# Exploring a minibinder's interface with a Nostoc KIF-binding protein

The starting design is a 66-residue, three-helix minibinder that lies against a helical face of its target, a KIF-binding protein from an unclassified Nostoc.

Target sequence: MRTSYIEYATGMFLQSLEHCTEQAVNALDNIYLDPWTNCKWKTRLYKILVKTEEEVVKRLEDSKSNEENPQEVVKSLGDKLMKESRTYAYSTAFANPFTEAPYIKVQVETYYKLANILFLISTIDTENIINLGQ

Starting binder: SEAEIDAEADRLVAVFEVESGITAAAESGIISPEQLAALRKRFRPDVKELVTERYKLENRRRRRRQ

A model of the two together, with the target as the first chain:
């Protein structure tokens, strides 16, 4: 039950992360002030995505070996990513509105989307996962 | 692989030089060969870093699908 839910949650998150990556890269290309600035912001975006994937997947795997409620673990990961989104949103107040803020908003939106995906997953009943597997 | 990363980085540097107008500036003499070399040296590490981070994510996805 807990292991099946965690495997489902991990798979759903990784699939959603792939889609969010495509959306975020496209958003950066729509800003596209120049290739070197675009390169800098894409690098930052990929670092965020790599770090986020590592943290979420590791936390979910670690939860298999303890008595934690898997839905609560997923929700807490969503809370963490929402906090990151709010932190980046705050930084836009101090960013250049033409050269920095639009790029930072892509990071805000990416964290926001990933957080909400985790919140959605956390609402899926573990009993429904077993029934789908039948 | 490191070789695939270096090859892609070199390809992207060339693309970005064209898109940024550096290639045209060099051809017209606005920037010298020494300035062009300095720009390439300045930007190539940044482009290699981009390719590296992109490949980390893509390789993880490829391995998961196997």
């Amino acid at each position: 039950m807990r292991t099946s839910y965690i495997e489902y949650a991990t798979g759903m998150f990784l699939q959603s992360l792939e889609h969010c990556t495509e959306q975020a890269v496209n958003a950066l290309d729509n800003i596209y002030l120049d290739p070197w600035t675009n390169c800098k912001w894409k690098t930052r975006l990929y670092k965020i995505l790599v770090k986020t994937e590592e943290e979420v997947v590791k936390r979910l795997e670690d939860s298999k070996s303890n008595e934690e409620n898997p839905q609560e673990v997923v929700k807490s990961l969503g809370d963490k990513l929402m906090k990151e989104s709010r932190t980046y949103a705050y930084s836009t107040a101090f960013a250049n509105p033409f050269t920095e803020a639009p790029y930072i908003k892509v990071q805000v939106e990416t964290y926001y989307k990933l957080a909400n995906i985790l919140f959605l997953i956390s609402t899926i009943d573990t009993e429904n996962i077993i029934n789908l597997g039948q | 692989s490191e070789a695939e990363i270096d090859a892609e980085a070199d390809r992207l540097v060339a693309v970005f030089e064209v898109e940024s107008g550096i290639t045209a500036a060099a051809e017209s003499g606005i920037i010298s060969p020494e300035q062009l070399a300095a720009l390439r040296k300045r930007f190539r590490p940044d482009v290699k870093e981009l390719v590296t981070e992109r490949y980390k994510l893509e390789n993880r996805r490829r391995r998961r699908r196997q």

All three binder helices gather around the target's Trp36. From there, the long third helix runs past target Tyr46 and Lys47 and ends in a string of arginines beside several target glutamates. All structures and binding effects described here are computed, not measured.

Each variant is built on the working design, the best one so far, and compared with it. Mutations carry forward only where noted.

## 1. Isoleucine in place of Phe16

Binder Phe16, in the first helix, rests against target Pro35, Trp36 and Cys39. With isoleucine here, predicted affinity slips, and no reliable binding pose emerges. A branched side chain may be a poor substitute for a flat ring against proline and tryptophan.

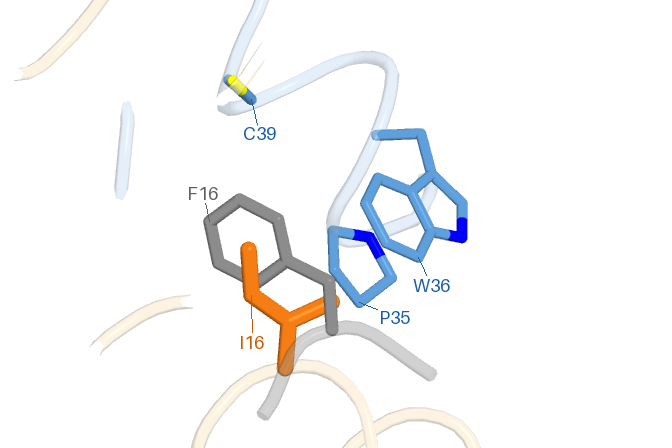
Isoleucine (orange) in place of binder Phe16 (gray), with target Pro35, Trp36 and Cys39 (blue). Throughout, dashed lines are the polar contacts of just the one model drawn; some don't hold up in repeat predictions, and the text doesn't count them.

## 2. Asparagine in place of Lys56

Binder Lys56, in the third helix, only grazes target Val50. Against the working design, the computed effect of asparagine on binding is negative. It makes no lasting target contact, and its shorter reach or weaker preference for helices could be responsible.

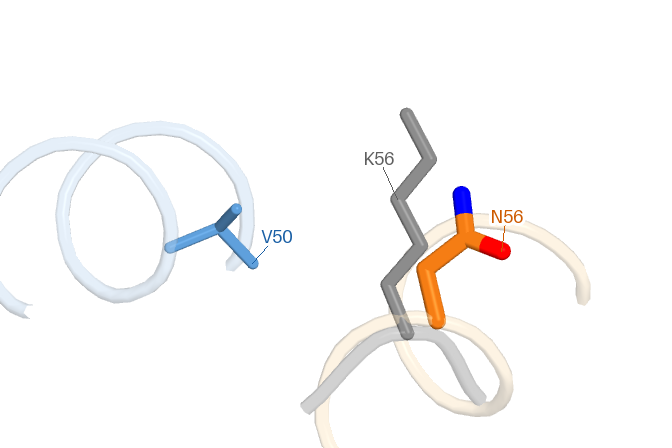
Asparagine in place of binder Lys56, with target Val50.

## 3. Phenylalanine in place of Arg64, tryptophan in place of Arg65

Binder Arg64 touches target Leu14 and forms a salt bridge with target Glu53, while binder Arg65 pairs with target Glu18. For this variant, predicted affinity stays about level.

Phe64 now lies against target Thr10, Gly11 and Leu14, Trp65 meets Gly11, and contacts shift elsewhere along the interface. The new packing may offset the lost salt bridges.

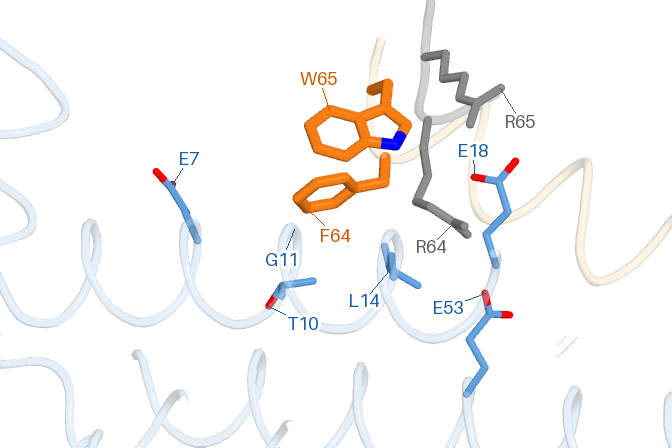
Phenylalanine and tryptophan in place of binder Arg64 and Arg65, with target Thr10, Gly11, Leu14, Glu18 and Glu53.

## 4. Valine in place of Tyr55

Binder Tyr55 sits in the third helix without consistently touching the target. Valine is predicted to impair binding. It makes no lasting contact either, and binder Arg65 loses its salt bridge to target Glu18. Valine's modest helix propensity might unsettle this end of the binder.

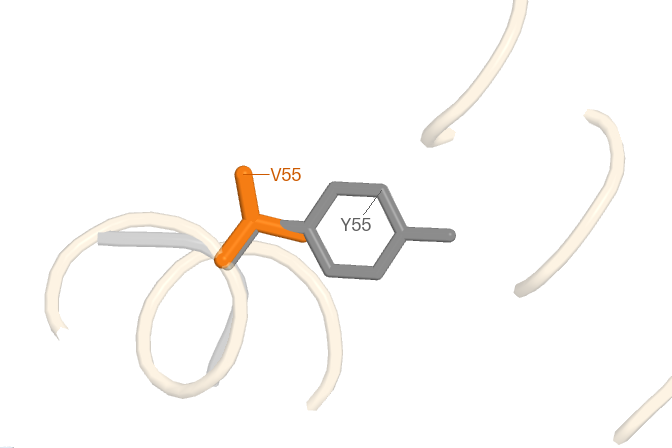
Valine in place of binder Tyr55, with no target residue near enough to show.

## 5. Valine in place of Phe43

Binder Phe43, in the third helix, leans on target Trp36. When valine takes over, predicted affinity drops sharply, and the binder can no longer be placed with confidence. Valine is probably too small to replace the contact between two rings.

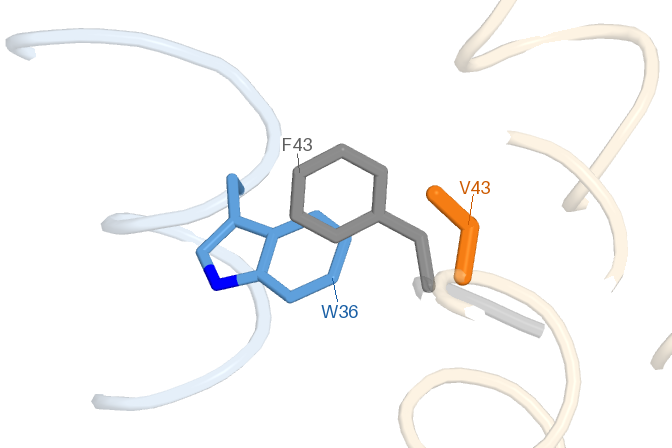
Valine in place of binder Phe43, with target Trp36.

## 6. Glutamine in place of Glu19

Binder Glu19, in the first helix, hydrogen-bonds to target Tyr32. The computed result for glutamine is essentially flat. Its amide keeps the hydrogen bond, suggesting that this contact does not need a negative charge.

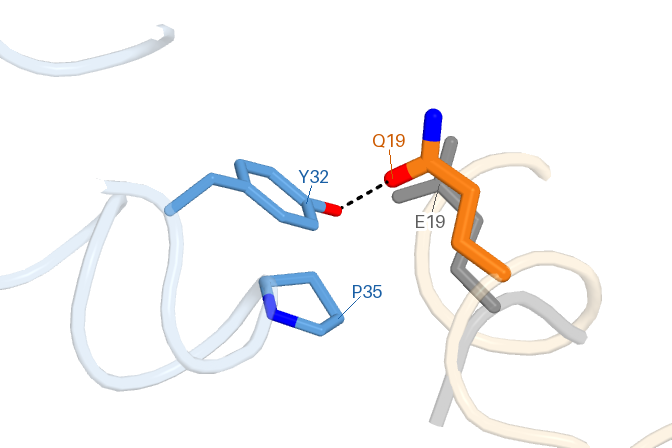
Glutamine in place of binder Glu19, with target Tyr32 and Pro35.

## 7. Leucine in place of Phe16

This mutation returns to the binder ring that covers target Pro35, Trp36 and Cys39. For the leucine variant, predicted affinity falls steeply, leaving no trustworthy pose. Leucine and isoleucine are both hydrophobic, so that property alone seems insufficient here.

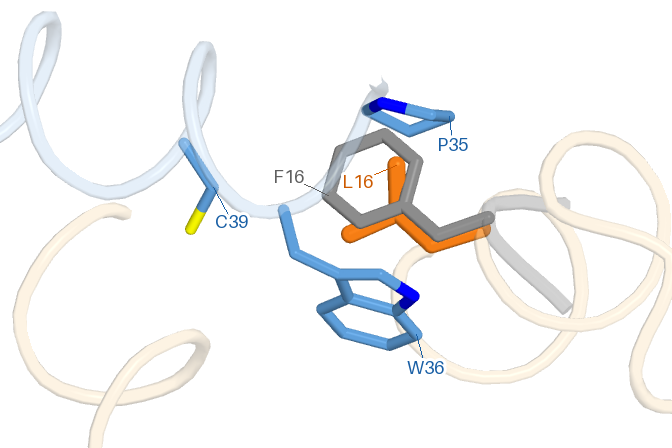
Leucine in place of binder Phe16, with target Pro35, Trp36 and Cys39.

## 8. Valine in place of Glu19

The working design still has Glu19 and its hydrogen bond to target Tyr32. Valine is expected to weaken binding, and the pose becomes uncertain. Unlike glutamate and glutamine, its short side chain cannot hydrogen-bond, which may explain the difference.

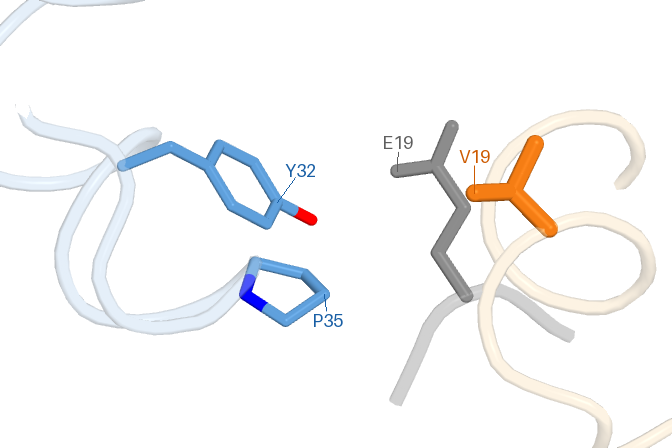
Valine in place of binder Glu19, with target Tyr32 and Pro35.

## 9. Lysine in place of Glu53

The binder's own Glu53, in the third helix, lies against target Lys47. With lysine there, predicted affinity plunges and no dependable pose remains. The mutation would bring two positive charges together, making repulsion a likely cause.

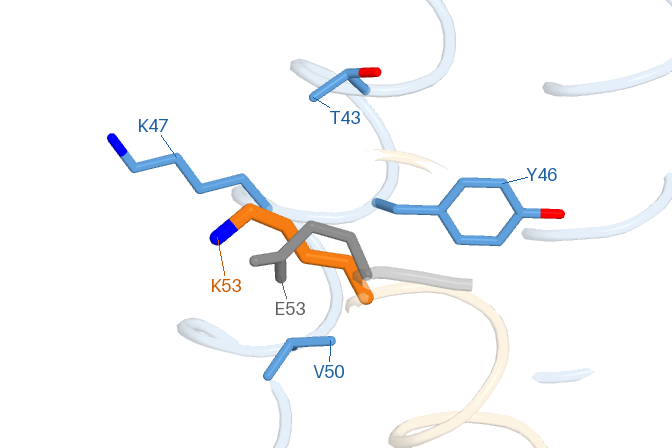
Lysine in place of binder Glu53, with target Thr43, Tyr46, Lys47 and Val50.

## 10. Methionine in place of Arg54

Binder Arg54, next along the helix, rests on target Tyr46. Computed binding with methionine is about unchanged. Met54 keeps the tyrosine contact, and binder Leu50 picks up target Thr43. The ring apparently needs a long side chain beside it more than a charge.

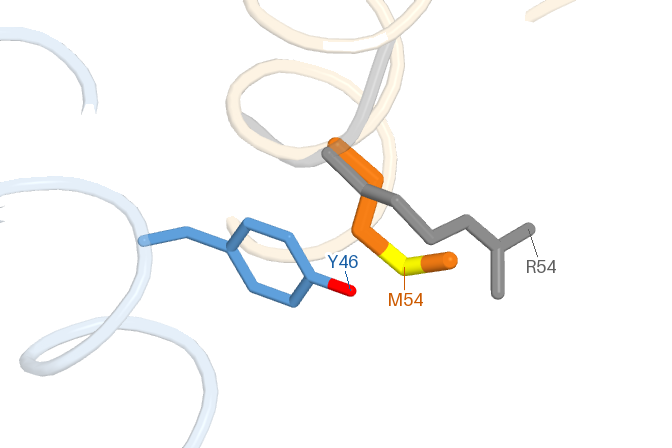
Methionine in place of binder Arg54, with target Tyr46.

## 11. Methionine in place of Leu50

Binder Leu50 sits mid-interface, among target Cys39, Lys42 and Tyr46. For the methionine variant, predicted affinity rises, and Met50 joins the working design.

It touches the same residues, while contacts from binder Glu49 to target Lys47 and from binder Leu57 to target Tyr46 loosen. The contacts alone do not explain the gain, though a flexible, unbranched chain may fit the space better.

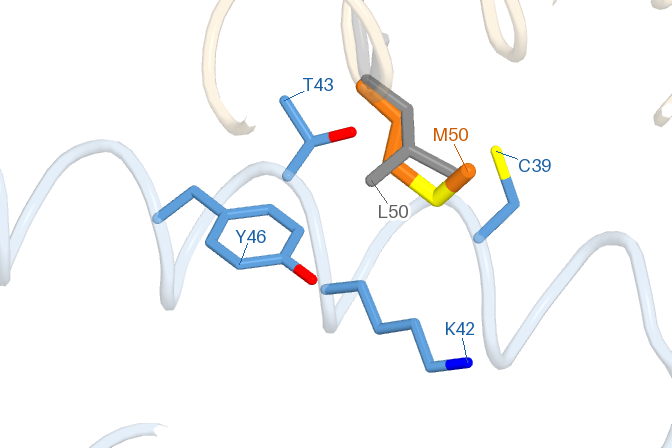
Methionine in place of binder Leu50, with target Cys39, Lys42, Thr43 and Tyr46.

## 12. Lysine in place of Arg54

Binder Arg54 still lies on target Tyr46. Lysine is predicted to make little difference to binding. It holds that contact, and the packing that binder Glu49 and Leu57 had lost returns. Arginine, methionine and lysine probably offer the ring a similar stretch of carbon chain.

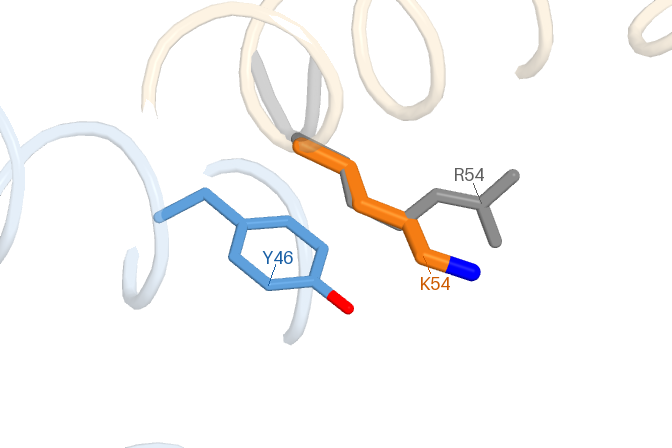
Lysine in place of binder Arg54, with target Tyr46.

## 13. Aspartate in place of Glu53, phenylalanine in place of Leu57

Binder Glu53 meets target Lys47, and one turn along, binder Leu57 contacts target Leu49 and Val50. With both mutations, predicted affinity tumbles, and the binder has no convincing placement. Aspartate may be too short or phenylalanine too bulky, but their effects cannot be separated.

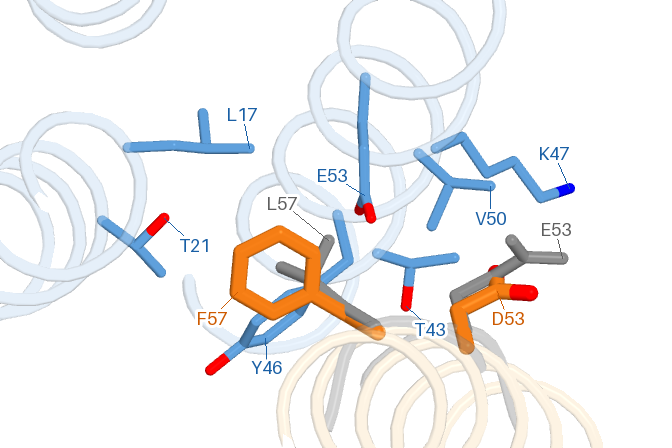
Aspartate and phenylalanine in place of binder Glu53 and Leu57, with target residues including Tyr46, Lys47 and Val50.

## 14. Histidine in place of Phe43

Binder Phe43 is part of the cluster around target Trp36. Against the working design, the computed effect of histidine on binding is positive, so His43 is kept alongside Met50.

Histidine stays against Trp36 and, unlike valine, preserves a flat ring. Its smaller, more polar ring may suit the site, although the unchanged contact does not show why it beats phenylalanine.

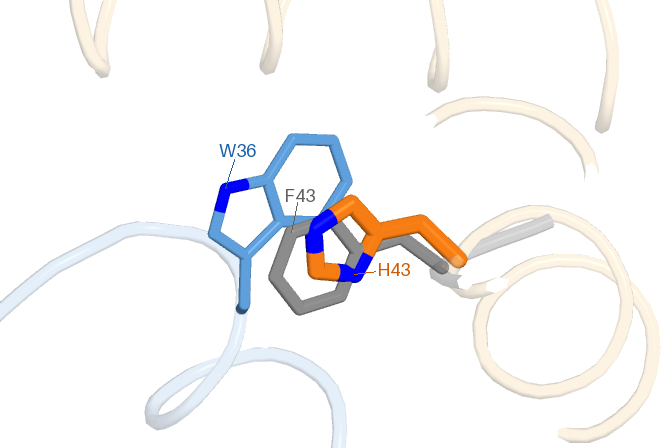
Histidine in place of binder Phe43, with target Trp36.

## 15. Tyrosine in place of Phe16

Binder Phe16 now touches target Pro35 and Trp36. For the tyrosine variant, predicted affinity holds roughly steady. Both contacts survive, and given the losses with isoleucine and leucine, the aromatic ring looks like the feature that matters.

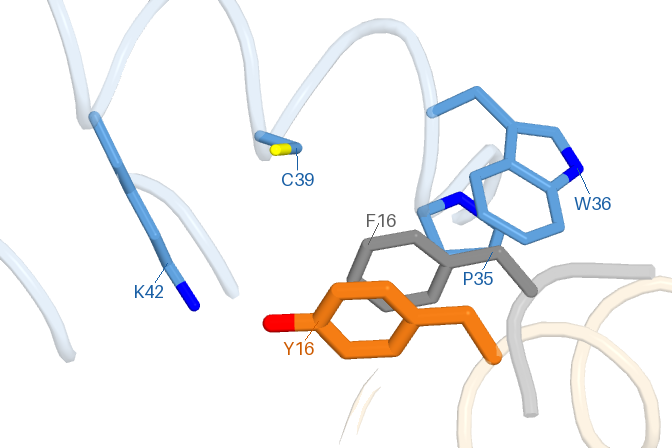
Tyrosine in place of binder Phe16, with target Pro35, Trp36, Cys39 and Lys42.

## 16. Glutamine in place of Asp46, leucine in place of Val47

In the working design's third helix, Asp46 forms a salt bridge with target Lys40, and Val47 nestles against target Trp36 and Cys39. Together, the mutations are predicted to impair binding severely.

Gln46 loses the bridge and only brushes target Cys39 and Thr43. Leu47 keeps valine's partners, but binder Glu17, Ser20 and Ile22 all lose touch with Trp36. The missing charge pair, crowding by leucine, or both could be to blame.

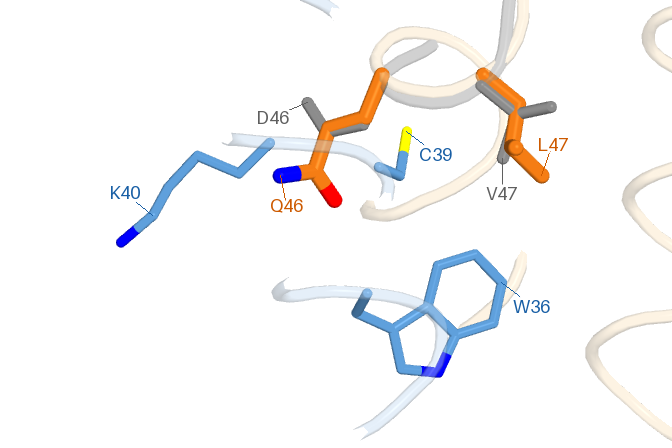
Glutamine and leucine in place of binder Asp46 and Val47, with target Trp36, Cys39 and Lys40.

## 17. Tryptophan in place of Arg42, leucine in place of Lys56

In the binder's third helix, Arg42 has no regular target partner, while Lys56 now rests on target Val50. When both are replaced, predicted affinity declines.

Neither new side chain engages the target consistently. Binder Asp46 gains packing against target Lys40, and binder Arg60 parts from target Glu53. The loss echoes asparagine at position 56, but Trp42 may also contribute.

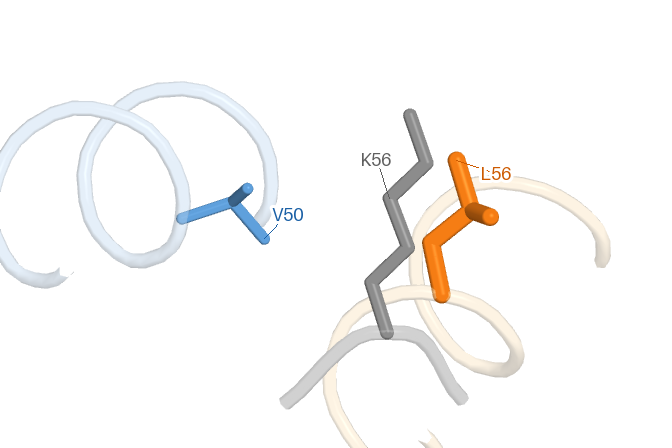
Leucine in place of binder Lys56, with target Val50.

## 18. Glutamine in place of Glu19, phenylalanine in place of Leu36

By now, binder Glu19 only skims target Tyr32 and Pro35, and binder Leu36, early in the third helix, has no stable target contact. The computed outcome for the pair is favorable, and both enter the working design.

Gln19 just brushes Pro35 and Phe36 finds no steady partner, so contacts leave the gain unexplained. Glutamine alone was neutral earlier, which hints at a role for Phe36, but that was in a different background.

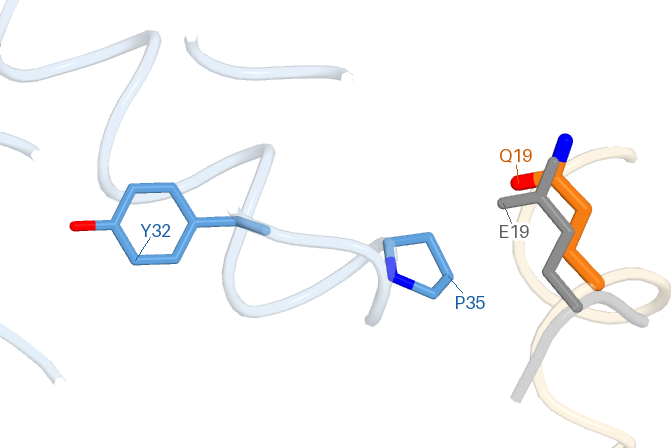
Glutamine in place of binder Glu19, with target Tyr32 and Pro35.

## 19. Histidine in place of Arg65

Near the binder's tip, Arg65 forms a salt bridge with target Glu18. For the histidine variant, predicted affinity remains about level, and arginine stays. His65 makes no persistent contact, suggesting that this peripheral bridge adds little.

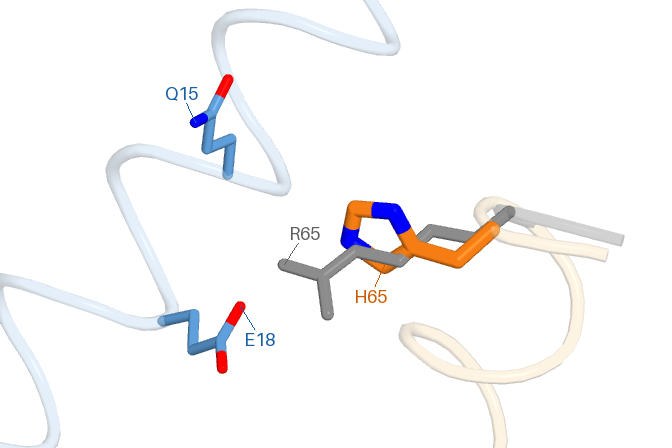
Histidine in place of binder Arg65, with target Gln15 and Glu18.

## The resulting design

The best design is variant 18, with glutamine in place of Glu19, phenylalanine in place of Leu36, histidine in place of Phe43 and methionine in place of Leu50. Its interface is confidently modelled, and its predicted binding is far better than the starting design's.

Final binder: SEAEIDAEADRLVAVFEVQSGITAAAESGIISPEQFAALRKRHRPDVKEMVTERYKLENRRRRRRQ

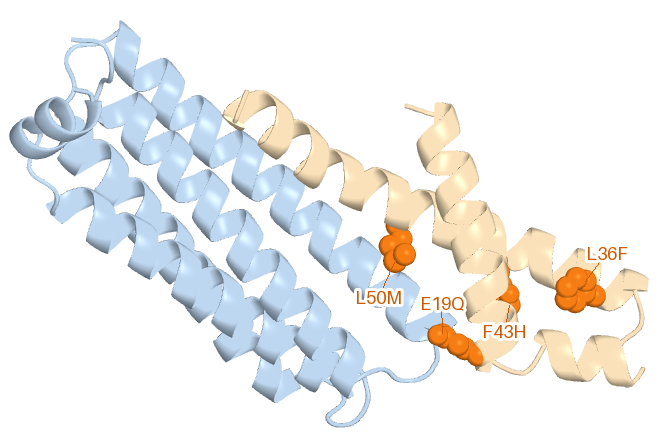
The final complex, with the target pale blue, the binder pale orange and the mutated side chains as orange spheres.

## What this target wants from a binder

The predictions favor a close-fitting cluster around target Trp36, formed by binder positions 16, 17, 20, 22, 43 and 47. Flat rings do best at two of them: phenylalanine or tyrosine at 16, and histidine ahead of phenylalanine at 43. The branched aliphatic replacements tried there all fare worse.

Along the binder's third helix, they favor methionine at 50 among target Cys39, Lys42 and Tyr46, a long side chain at 54 against Tyr46, and glutamate at 53 beside target Lys47. Binder Asp46, Val47 and Leu57 are worth keeping, though that evidence comes from paired mutations. There is more freedom at the edges, where position 19 accepts glutamate or glutamine and positions 64 and 65 tolerate aromatic residues.

The predictions argue against a positive charge at binder position 53, valine at 19 or 55, and asparagine at 56. Those last two positions have little direct contact with the target, so the residues that support the binding helix appear to need care as well.